A phenylalanine on one helix of the target, a TyrR/PhhR family helix-turn-helix DNA-binding protein from Enterobacteriaceae, lay at the centre of the site. Four hydrophobic side chains of a 90-residue minibinder gathered around it. All structures and outcomes described here were computed, so each verdict on binding is a prediction rather than a measurement.

Target sequence: DLLNLPPLRDCPQDIMPLTELFVARFADEQGVPRPKLSADLSTVLTRYGWPGNVRQLKNAIYRALTQLEGYELRPQDILLPDYDAATVAVGEDAMEGSLDDITSRFERSVLTQLYRSYPSTRKLAKRLGVSHTAIANKLREYGLSQKKGEE

Starting binder: HMSPFERLVELLMEHLEEIERESEGSSGSGEEGREKRRLRRLVFRMARAARSGDGDDLFEFVRLFIEFTEVRKAYRRRRRRRRRRRRRRQ

A model of the two together, with the target as the first chain:
Amino acid sequence: DLLNLPPLRDCPQDIMPLTELFVARFADEQGVPRPKLSADLSTVLTRYGWPGNVRQLKNAIYRALTQLEGYELRPQDILLPDYDAATVAVGEDAMEGSLDDITSRFERSVLTQLYRSYPSTRKLAKRLGVSHTAIANKLREYGLSQKKGEE
Amino acid sequence: HMSPFERLVELLMEHLEEIERESEGSSGSGEEGREKRRLRRLVFRMARAARSGDGDDLFEFVRLFIEFTEVRKAYRRRRRRRRRRRRRRQ
């Protein structure tokens, strides 16, 4: 039986061992020396929410290593999408107004953040499990990127 | 300490309680009743997702929320049309 893995943010003690594993695996696969991990990397990675869990972590590490030009992997080398669940309802005024106001403000904030991470209407819709048309309509409603090109 | 997602769920639950109070004394249509039950199920699932903290559950929360807003729009539109029809027949 395959057990469900816990969410990565609930097991912060696993984040750095997994990072070391992915770094080692990448280095072995590419035939390159393993870089050092900067001392502040742990703090940055454990504070990030990892909405894509282990798969997101692996992809972020591999992308960073592909572009790394030195011998040390530092937080600035890792592209972490600007998504933070806390920002979707930030501020004391987040619950101000009618329910329509509150829900619109929440939806706009979440979609704005997710679109930065998934800047294709197709990818965002697939990640959320929502129709492409529904996402495209909401992005247009909130004044985000228009539907054209690589949507 | 309550997350923004959990606070939003509380507001949605209060909204559902208001809907239940407003519809007491009359049966909704088959569609209206189904929409109310669907709204309740969506909020319950959002509550579970909000407590989980799992990244996949966060995306599930957003999906459920988007669906909730769409179902709610349909429910309110049908309710307003029924109120207009009853007033004209009086």
């Amino acid at each position: 039986d395959l057990l469900n893995l816990p969410p990565l943010r609930d097991c912060p003690q696993d984040i750095m061992p997994l990072t070391e594993l992915f770094v080692a695996r990448f280095a072995d696969e590419q035939g390159v020396p393993r870089p050092k991990l900067s001392a502040d990397l742990s703090t940055v990675l454990t504070r990030y929410g990892w909405p894509g869990n282990v798969r997101q972590l692996k992809n972020a590490i591999y992308r960073a290593l592909t572009q790394l030009e030195g011998y040390e992997l530092r937080p600035q080398d890792i592209l972490l999408p600007d998504y933070d669940a806390a920002t979707v309802a930030v501020g004391e005024d987040a619950m101000e107004g009618s329910l329509d106001d509150i829900t619109s403000r929440f939806e706009r904030s979440v979609l704005t953040q997710l679109y930065r991470s998934y800047p294709s209407t197709r990818k965002l819709a697939k990640r959320l499990g929502v129709s492409h048309t529904a996402i495209a309509n909401k992005l247009r409603e909130y004044g985000l990127s228009q539907k054209k090109g690589e949507e | 300490h309550m997350s923004p997602f959990e606070r939003l769920v509380e507001l949605l639950m209060e909204h559902l309680e208001e809907i239940e109070r407003e519809s007491e004394g009359s049966s909704g249509s088959g569609e209206e009743g189904r929409e109310k039950r669907r709204l309740r199920r969506l909020v319950f699932r959002m509550a579970r997702a909000a407590r989980s903290g799992d990244g996949d559950d966060l995306f599930e929360f957003v999906r459920l929320f988007i669906e909730f807003t769409e179902v709610r729009k349909a429910y309110r539109r049908r309710r307003r049309r029924r109120r207009r029809r009853r007033r004209r027949r009086q």

That residue, target F106, met F5 and L8 on the binder's first helix and F61 and F65 on its third. Each mutant of the binder was made from, and compared with, the best design so far, called the reference.

## Mutant 1

In L11→V + I66→M + T69→R, the original leucine had touched target M95 and I102, and the isoleucine V130 and K138. The threonine had scarcely reached target E107 and K138. The mutant was predicted to outperform the starting design and became the reference.

Binder R69 formed a salt bridge with target E107 and hydrogen bonds to T103, S104 and Y142, despite the nearby positive charge of K138. Binder M66 lay against target I135, while V11 kept only target M95. The long arginine probably helped by reaching polar groups that threonine could not, though its effect was not isolated.

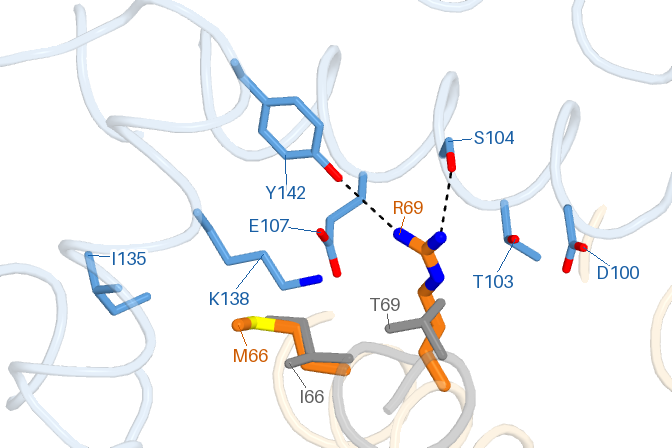
T69→R and I66→M, with old side chains gray, new ones orange, and target residues including T103, E107, I135 and Y142 blue. Dashes in these pictures mark polar contacts in a single prediction; the text counts only contacts that most of the models share.

## Mutant 2

G55→S + M66→E replaced a loop glycine, whose backbone hydrogen-bonded to target Y83, and the methionine against target I135. Predicted binding strength shrank.

The serine touched target P81 but lost the hydrogen bond. The glutamate paired with target K138 yet also approached E107, so repulsion may have offset the new salt bridge.

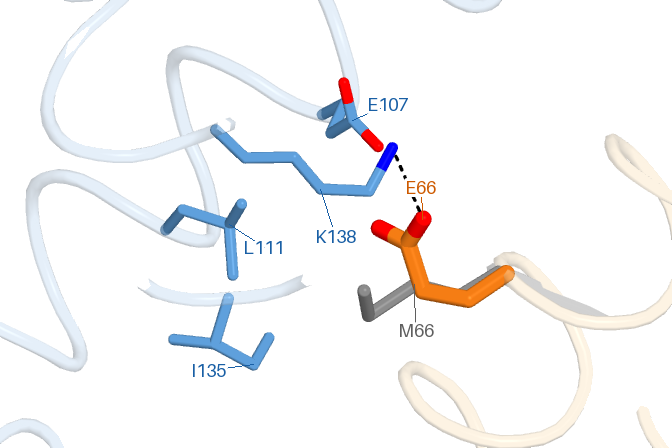
M66→E with target E107, I135 and K138.

## Mutant 3

Before L8→W + D54→I + L58→W, binder L8 touched target F106, and binder L58 touched target P81 and Y83. The loop aspartate made a salt bridge to target R55 and a backbone hydrogen bond to Y83. Against the reference, modelled binding was roughly a tie, and the changes were not kept.

Binder W8 spread over target M95, I102, T103 and F106, and binder W58 over target Y83, D84, V110 and L114. The isoleucine touched target D84. Added packing may merely have balanced the aspartate's lost polar contacts.

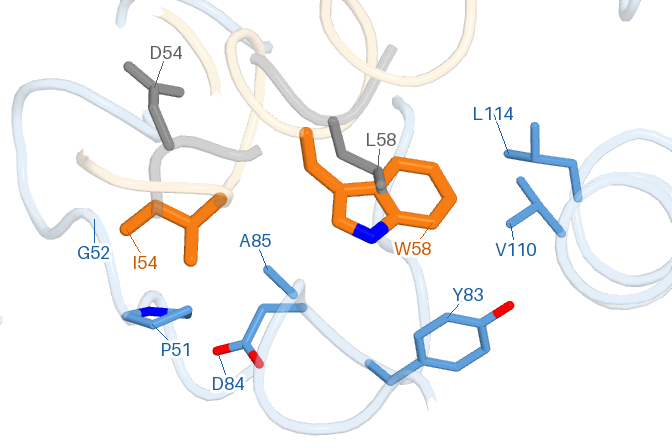
L58→W and D54→I with target Y83, D84, V110 and L114.

## Mutant 4

L58→I + F59→V + R69→F altered the third helix. The leucine had touched target P81 and Y83, the phenylalanine a patch including L114, R127 and L128, and the arginine the polar groups around E107. The mutant was predicted to underperform the reference by a wide margin.

No reliable bound arrangement emerged. Shrinking an aromatic side chain while removing a hydrogen-bond donor plausibly weakened two anchors at once.

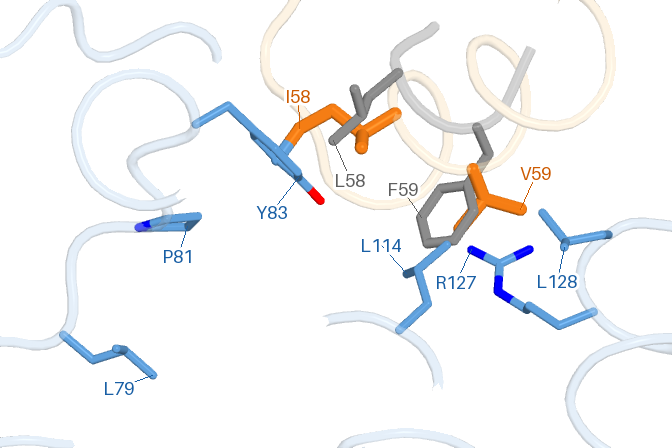
F59→V and L58→I with target P81, Y83, L114 and L128.

## Mutant 5

P4→I + D54→F replaced a first-helix proline that touched target T87 and V90, and the aspartate bound to target R55 and Y83. Predicted binding strength grew, and this became the reference, carrying the changes of mutant 1 with it.

Binder I4 rested on target V90 and M95, and the new phenylalanine on target D84. Binder G53 and G55 made backbone-to-backbone hydrogen bonds with target A85 and Y83, respectively. Hydrophobic packing and a better-seated loop may both have contributed.

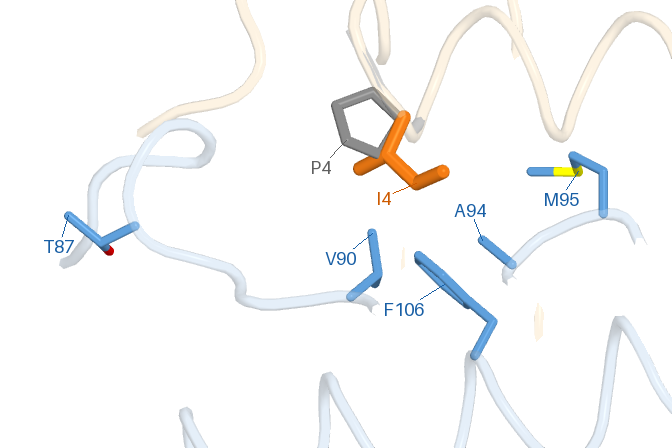
P4→I with target T87, V90 and M95.

## Mutant 6

In F59→M + E70→D + R72→F, the old phenylalanine had contacted target Y83, L114, Y118, R127 and L128. The glutamate had grazed target K138, and the arginine had touched L99 while pairing with D100. The predicted advantage went to the reference.

Binder M59 lost both target tyrosines, and binder F72 kept target L99 without the salt bridge. A new pairing of binder D70 with target K138 apparently did not compensate.

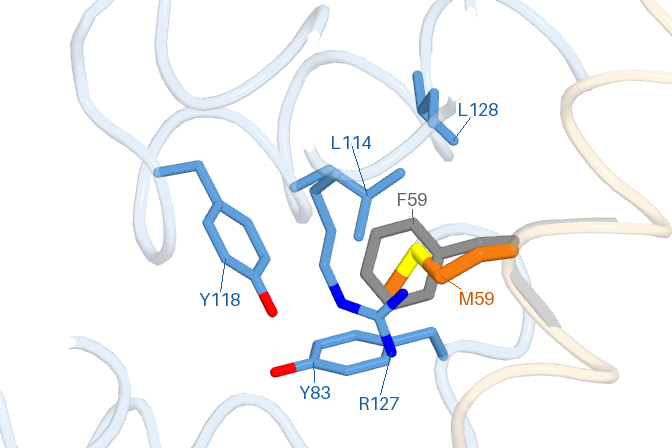
F59→M with target Y83, L114 and Y118, the old binder laid onto the new pose.

## Mutant 7

Before I4→V + V11→F + D56→E, the isoleucine touched target V90 and M95, the valine only brushed M95, L99 and I102, and the aspartate paired with R127. The mutant was computed to underperform the reference.

Binder E56 kept the salt bridge and F11 reached target L99 and I102, but binder V4 traded its former partners for target F106. The shorter side chain may have seated the first helix less well.

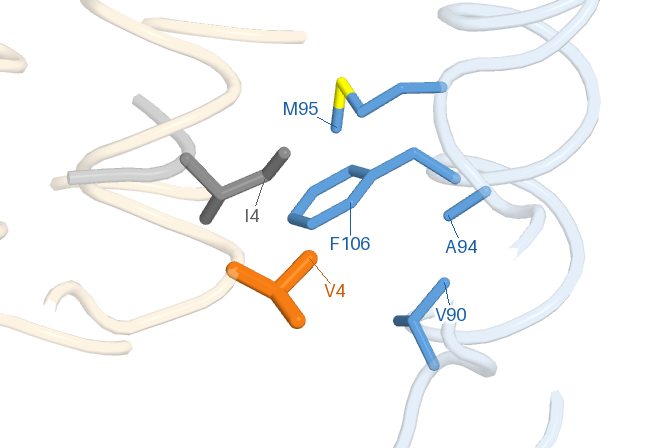
I4→V with target V90, M95 and F106.

## Mutant 8

F59→M + R69→S removed the ring beside target Y83 and Y118 and the arginine bonded to target T103, S104, E107 and Y142. Expected binding strength fell sharply.

The methionine touched target D82, L114 and R127, while the serine offered only a hydrogen bond to E107. Losses in both the hydrophobic and polar patches probably added together.

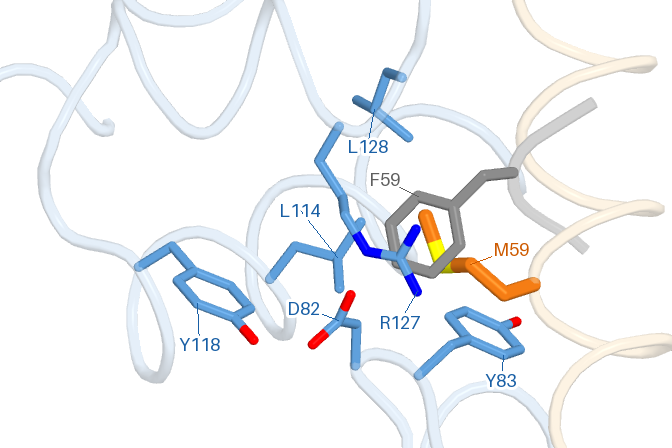
F59→M with target D82, Y83, L114, Y118 and R127.

## Mutant 9

L58→Y + F59→Y + R63→L changed residues that had rested, respectively, on target Y83, the patch around L114, and G129 and V130. The computed comparison favored the reference.

Binder Y58 met target A86 and L114, and the new leucine kept only target V130. Binder Y59 held most of the old ring's contacts, but neither tyrosine engaged target Y83. The binder loop also lost its backbone hydrogen bonds to the target, suggesting that the larger groups had unsettled it.

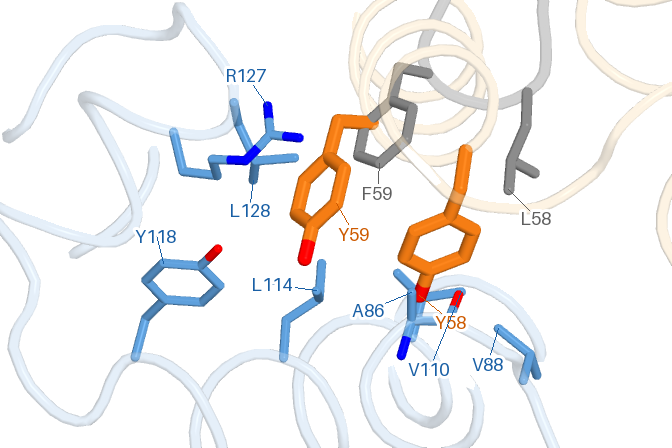
F59→Y and L58→Y with target A86, L114, Y118 and L128.

## Mutant 10

F59→M + R72→F again replaced the ring beside target Y83 and Y118 and the arginine paired with target D100, now leaving binder E70 intact. The mutant was predicted to underperform the reference.

The methionine retained target L114, R127 and L128, and the new phenylalanine only L99. The lost aromatic contacts and salt bridge thus seemed enough to explain mutant 6 as well.

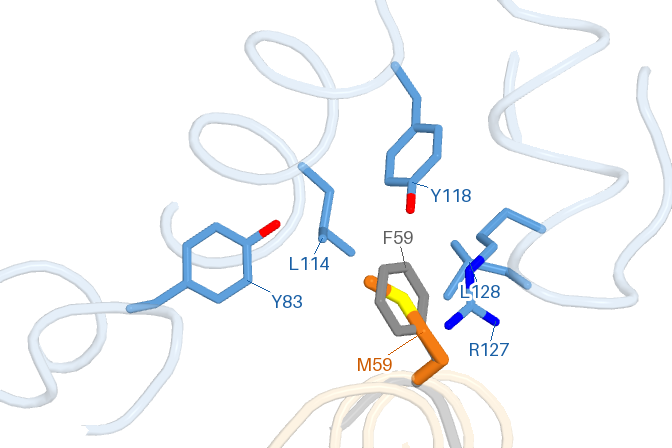
F59→M with target L114, R127 and L128, the old binder laid onto the new pose.

## Mutant 11

In A49→L + F59→M, the second-helix alanine had made no lasting target contact, whereas the phenylalanine had occupied the patch around target L114. Modelled binding weakened.

The leucine likewise found no steady partner. The methionine gained target L124 but lost Y83, and the binder shifted, breaking the loop's backbone pairing. Loss of the ring was the likelier cause, although an indirect effect of the leucine remained possible.

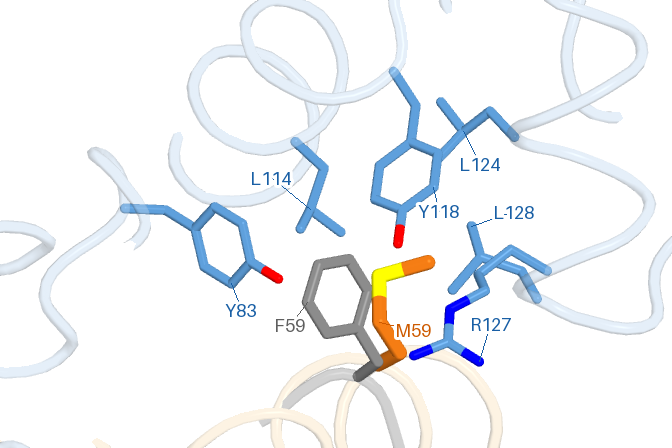
F59→M with target Y83, Y118 and L124, the old binder laid onto the new pose.

## Mutant 12

L8→V + R69→S shortened the leucine on target F106 and the arginine in the network around target E107. In predicted binding, the advantage lay with the reference.

The valine still touched target F106, but the serine hardly reached E107, and the binder moved on the target. Serine was probably too short to sustain the network.

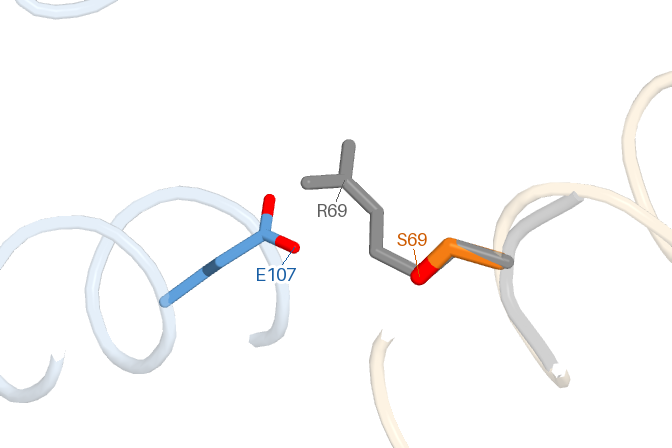
R69→S with target E107, the old binder laid onto the new pose.

## Mutant 13

F59→M + R69→V + R86→A changed the partners of target Y118 and E107, along with an arginine lacking any steady target contact. The mutant was expected to bind less well than the reference.

Binder M59 again missed the target tyrosines, and binder A86 remained unengaged. The valine only grazed target T103, E107 and K138, and its nonpolar side chain presumably could not replace arginine's bonds.

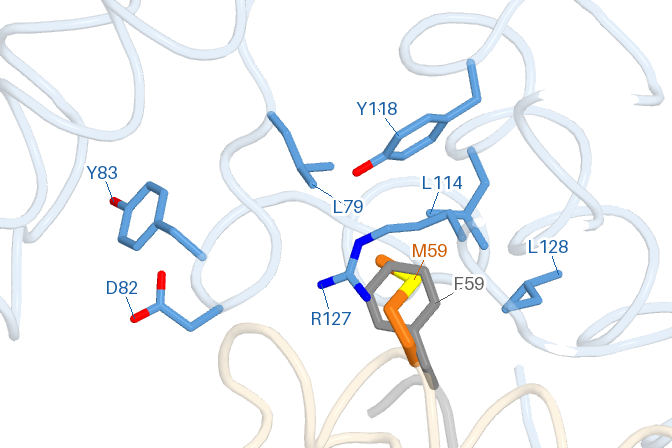
F59→M with target Y83, L114, Y118 and L128.

## Mutant 14

F5→L + F65→Y altered two rings flanking target F106. The first had also touched target A85 and V88, and the second T103 and E107. Predicted binding strength dropped steeply.

The binder could not be placed with confidence, so no new contacts explained the result. Leucine may have left a gap, or the tyrosine hydroxyl may have lacked room.

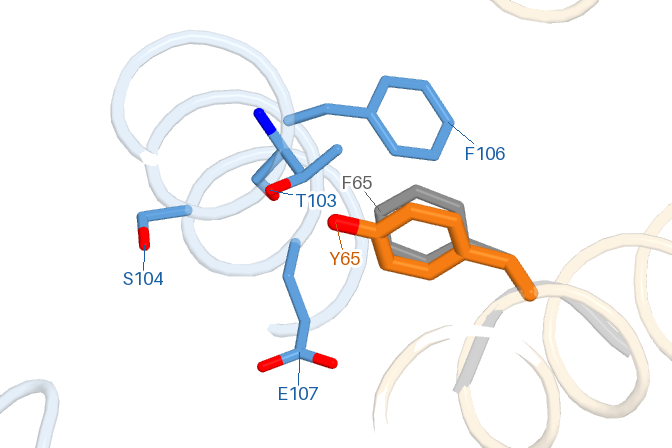
F65→Y with target T103, F106 and E107, the mutant laid onto the reference pose.

## Mutant 15

F5→Y + F65→S + M66→H changed the same rings beside target F106, plus the methionine on target I135. The reference held a large predicted advantage.

Again there was no dependable model of the complex. All three changes added polarity to hydrophobic contacts, which probably made those surfaces costlier to bury.

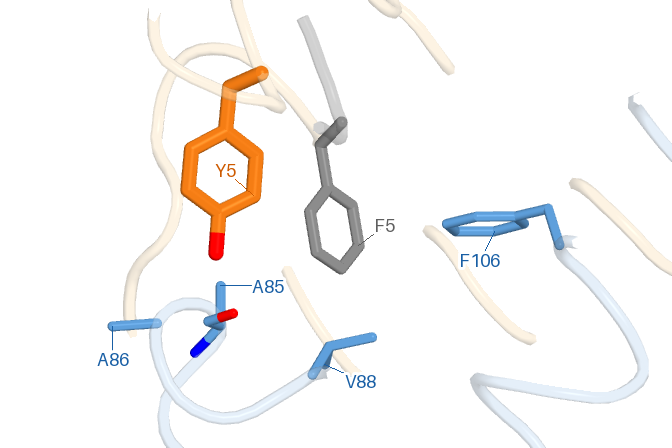
F5→Y with target A85, V88 and F106, the mutant laid onto the reference pose.

## Mutant 16

E70→D + R79→V replaced a glutamate that brushed target K138 and a third-helix arginine with no stable target partner. The mutant roughly matched the reference in predicted binding and was not carried forward.

Neither new side chain engaged the target steadily, suggesting that these positions contributed little.

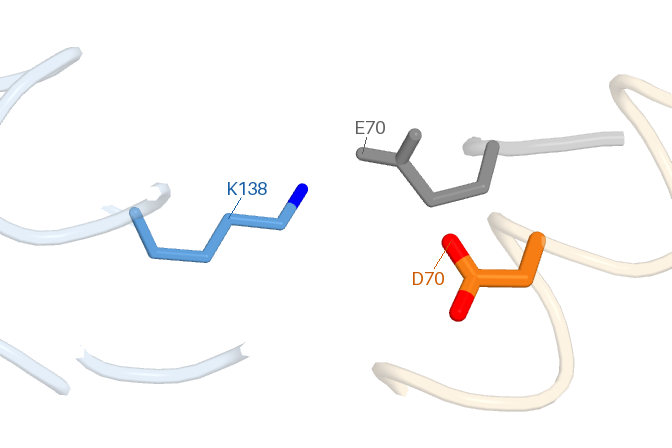
E70→D with target K138.

## Mutant 17

Before F54→A + F61→L + R76→Y, the two rings touched target D84 and F106, respectively, and the arginine paired with target D100. Computed binding strength shrank greatly.

None of the replacements held a target contact, and the loop's backbone pairing disappeared. The decline probably reflected several losses together.

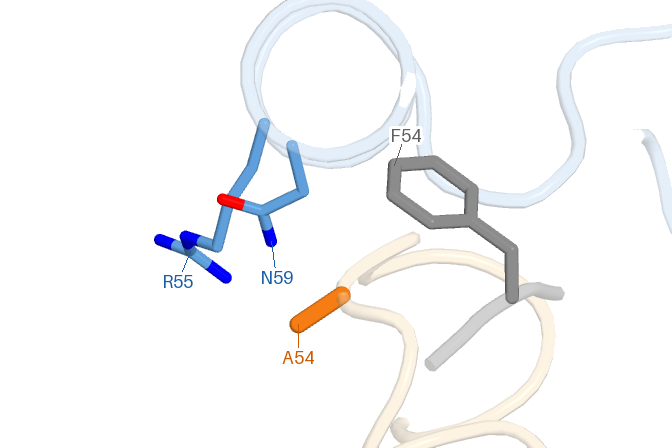
F54→A with target R55 and N59, the old binder laid onto the new pose.

## Mutant 18

In R7→L + L12→A + R72→L, the first arginine had rested on target M95, and the leucine had skimmed L99 and T103. The second arginine had touched target L99 and paired with D100. The prediction favored the reference by far.

No trustworthy pose was found, leaving the cause uncertain. Leucine could not preserve the salt bridge, and alanine may have loosened the binder's own packing.

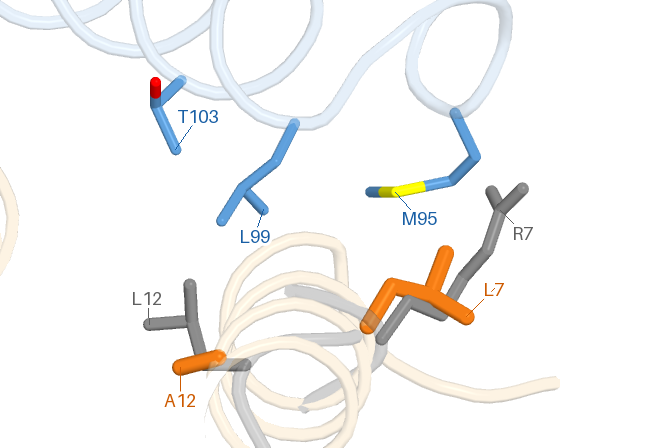
R7→L and L12→A with target M95, L99 and T103, the mutant laid onto the reference pose.

## The resulting design

The best design was mutant 5, carrying P4→I + L11→V + D54→F + I66→M + T69→R. It was predicted to bind far better than the starting design, with a confidently modelled interface.

Final binder: HMSIFERLVEVLMEHLEEIERESEGSSGSGEEGREKRRLRRLVFRMARAARSGFGDDLFEFVRLFMEFREVRKAYRRRRRRRRRRRRRRQ

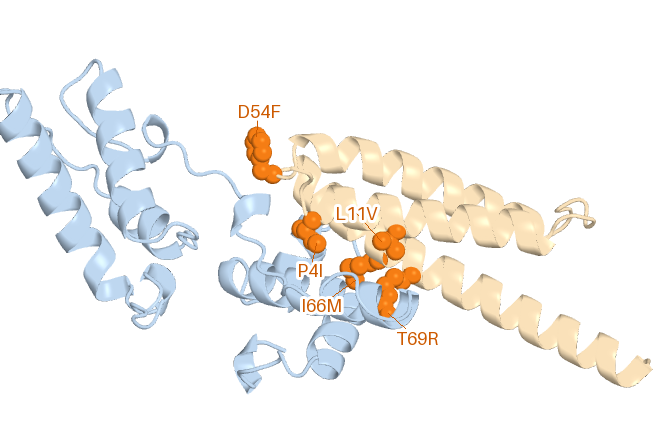
The final complex, with the target pale blue, the binder pale orange, and side chains differing from the start as orange spheres.

The predictions favored a hydrophobic core of binder F5, L8, F61 and F65 around target F106, with binder F59 against target Y83, L114, Y118 and L128. Nearby, they favored binder I4 on target V90 and M95, binder M66 on target I135, and a binder G53–F54–G55 loop paired with the target backbone. The preferred charges were complementary: binder R69 reaching target E107 and its polar neighbors, binder R72 and R76 facing target D100, and binder D56 facing target R127.

Because changes always came in groups, the needs of single positions remained inferences. The predictions weighed against shrinking the core rings or making them polar, replacing binder F59 even with methionine or tyrosine, placing an acid beside target E107, and removing the arginines that met the target's acidic residues.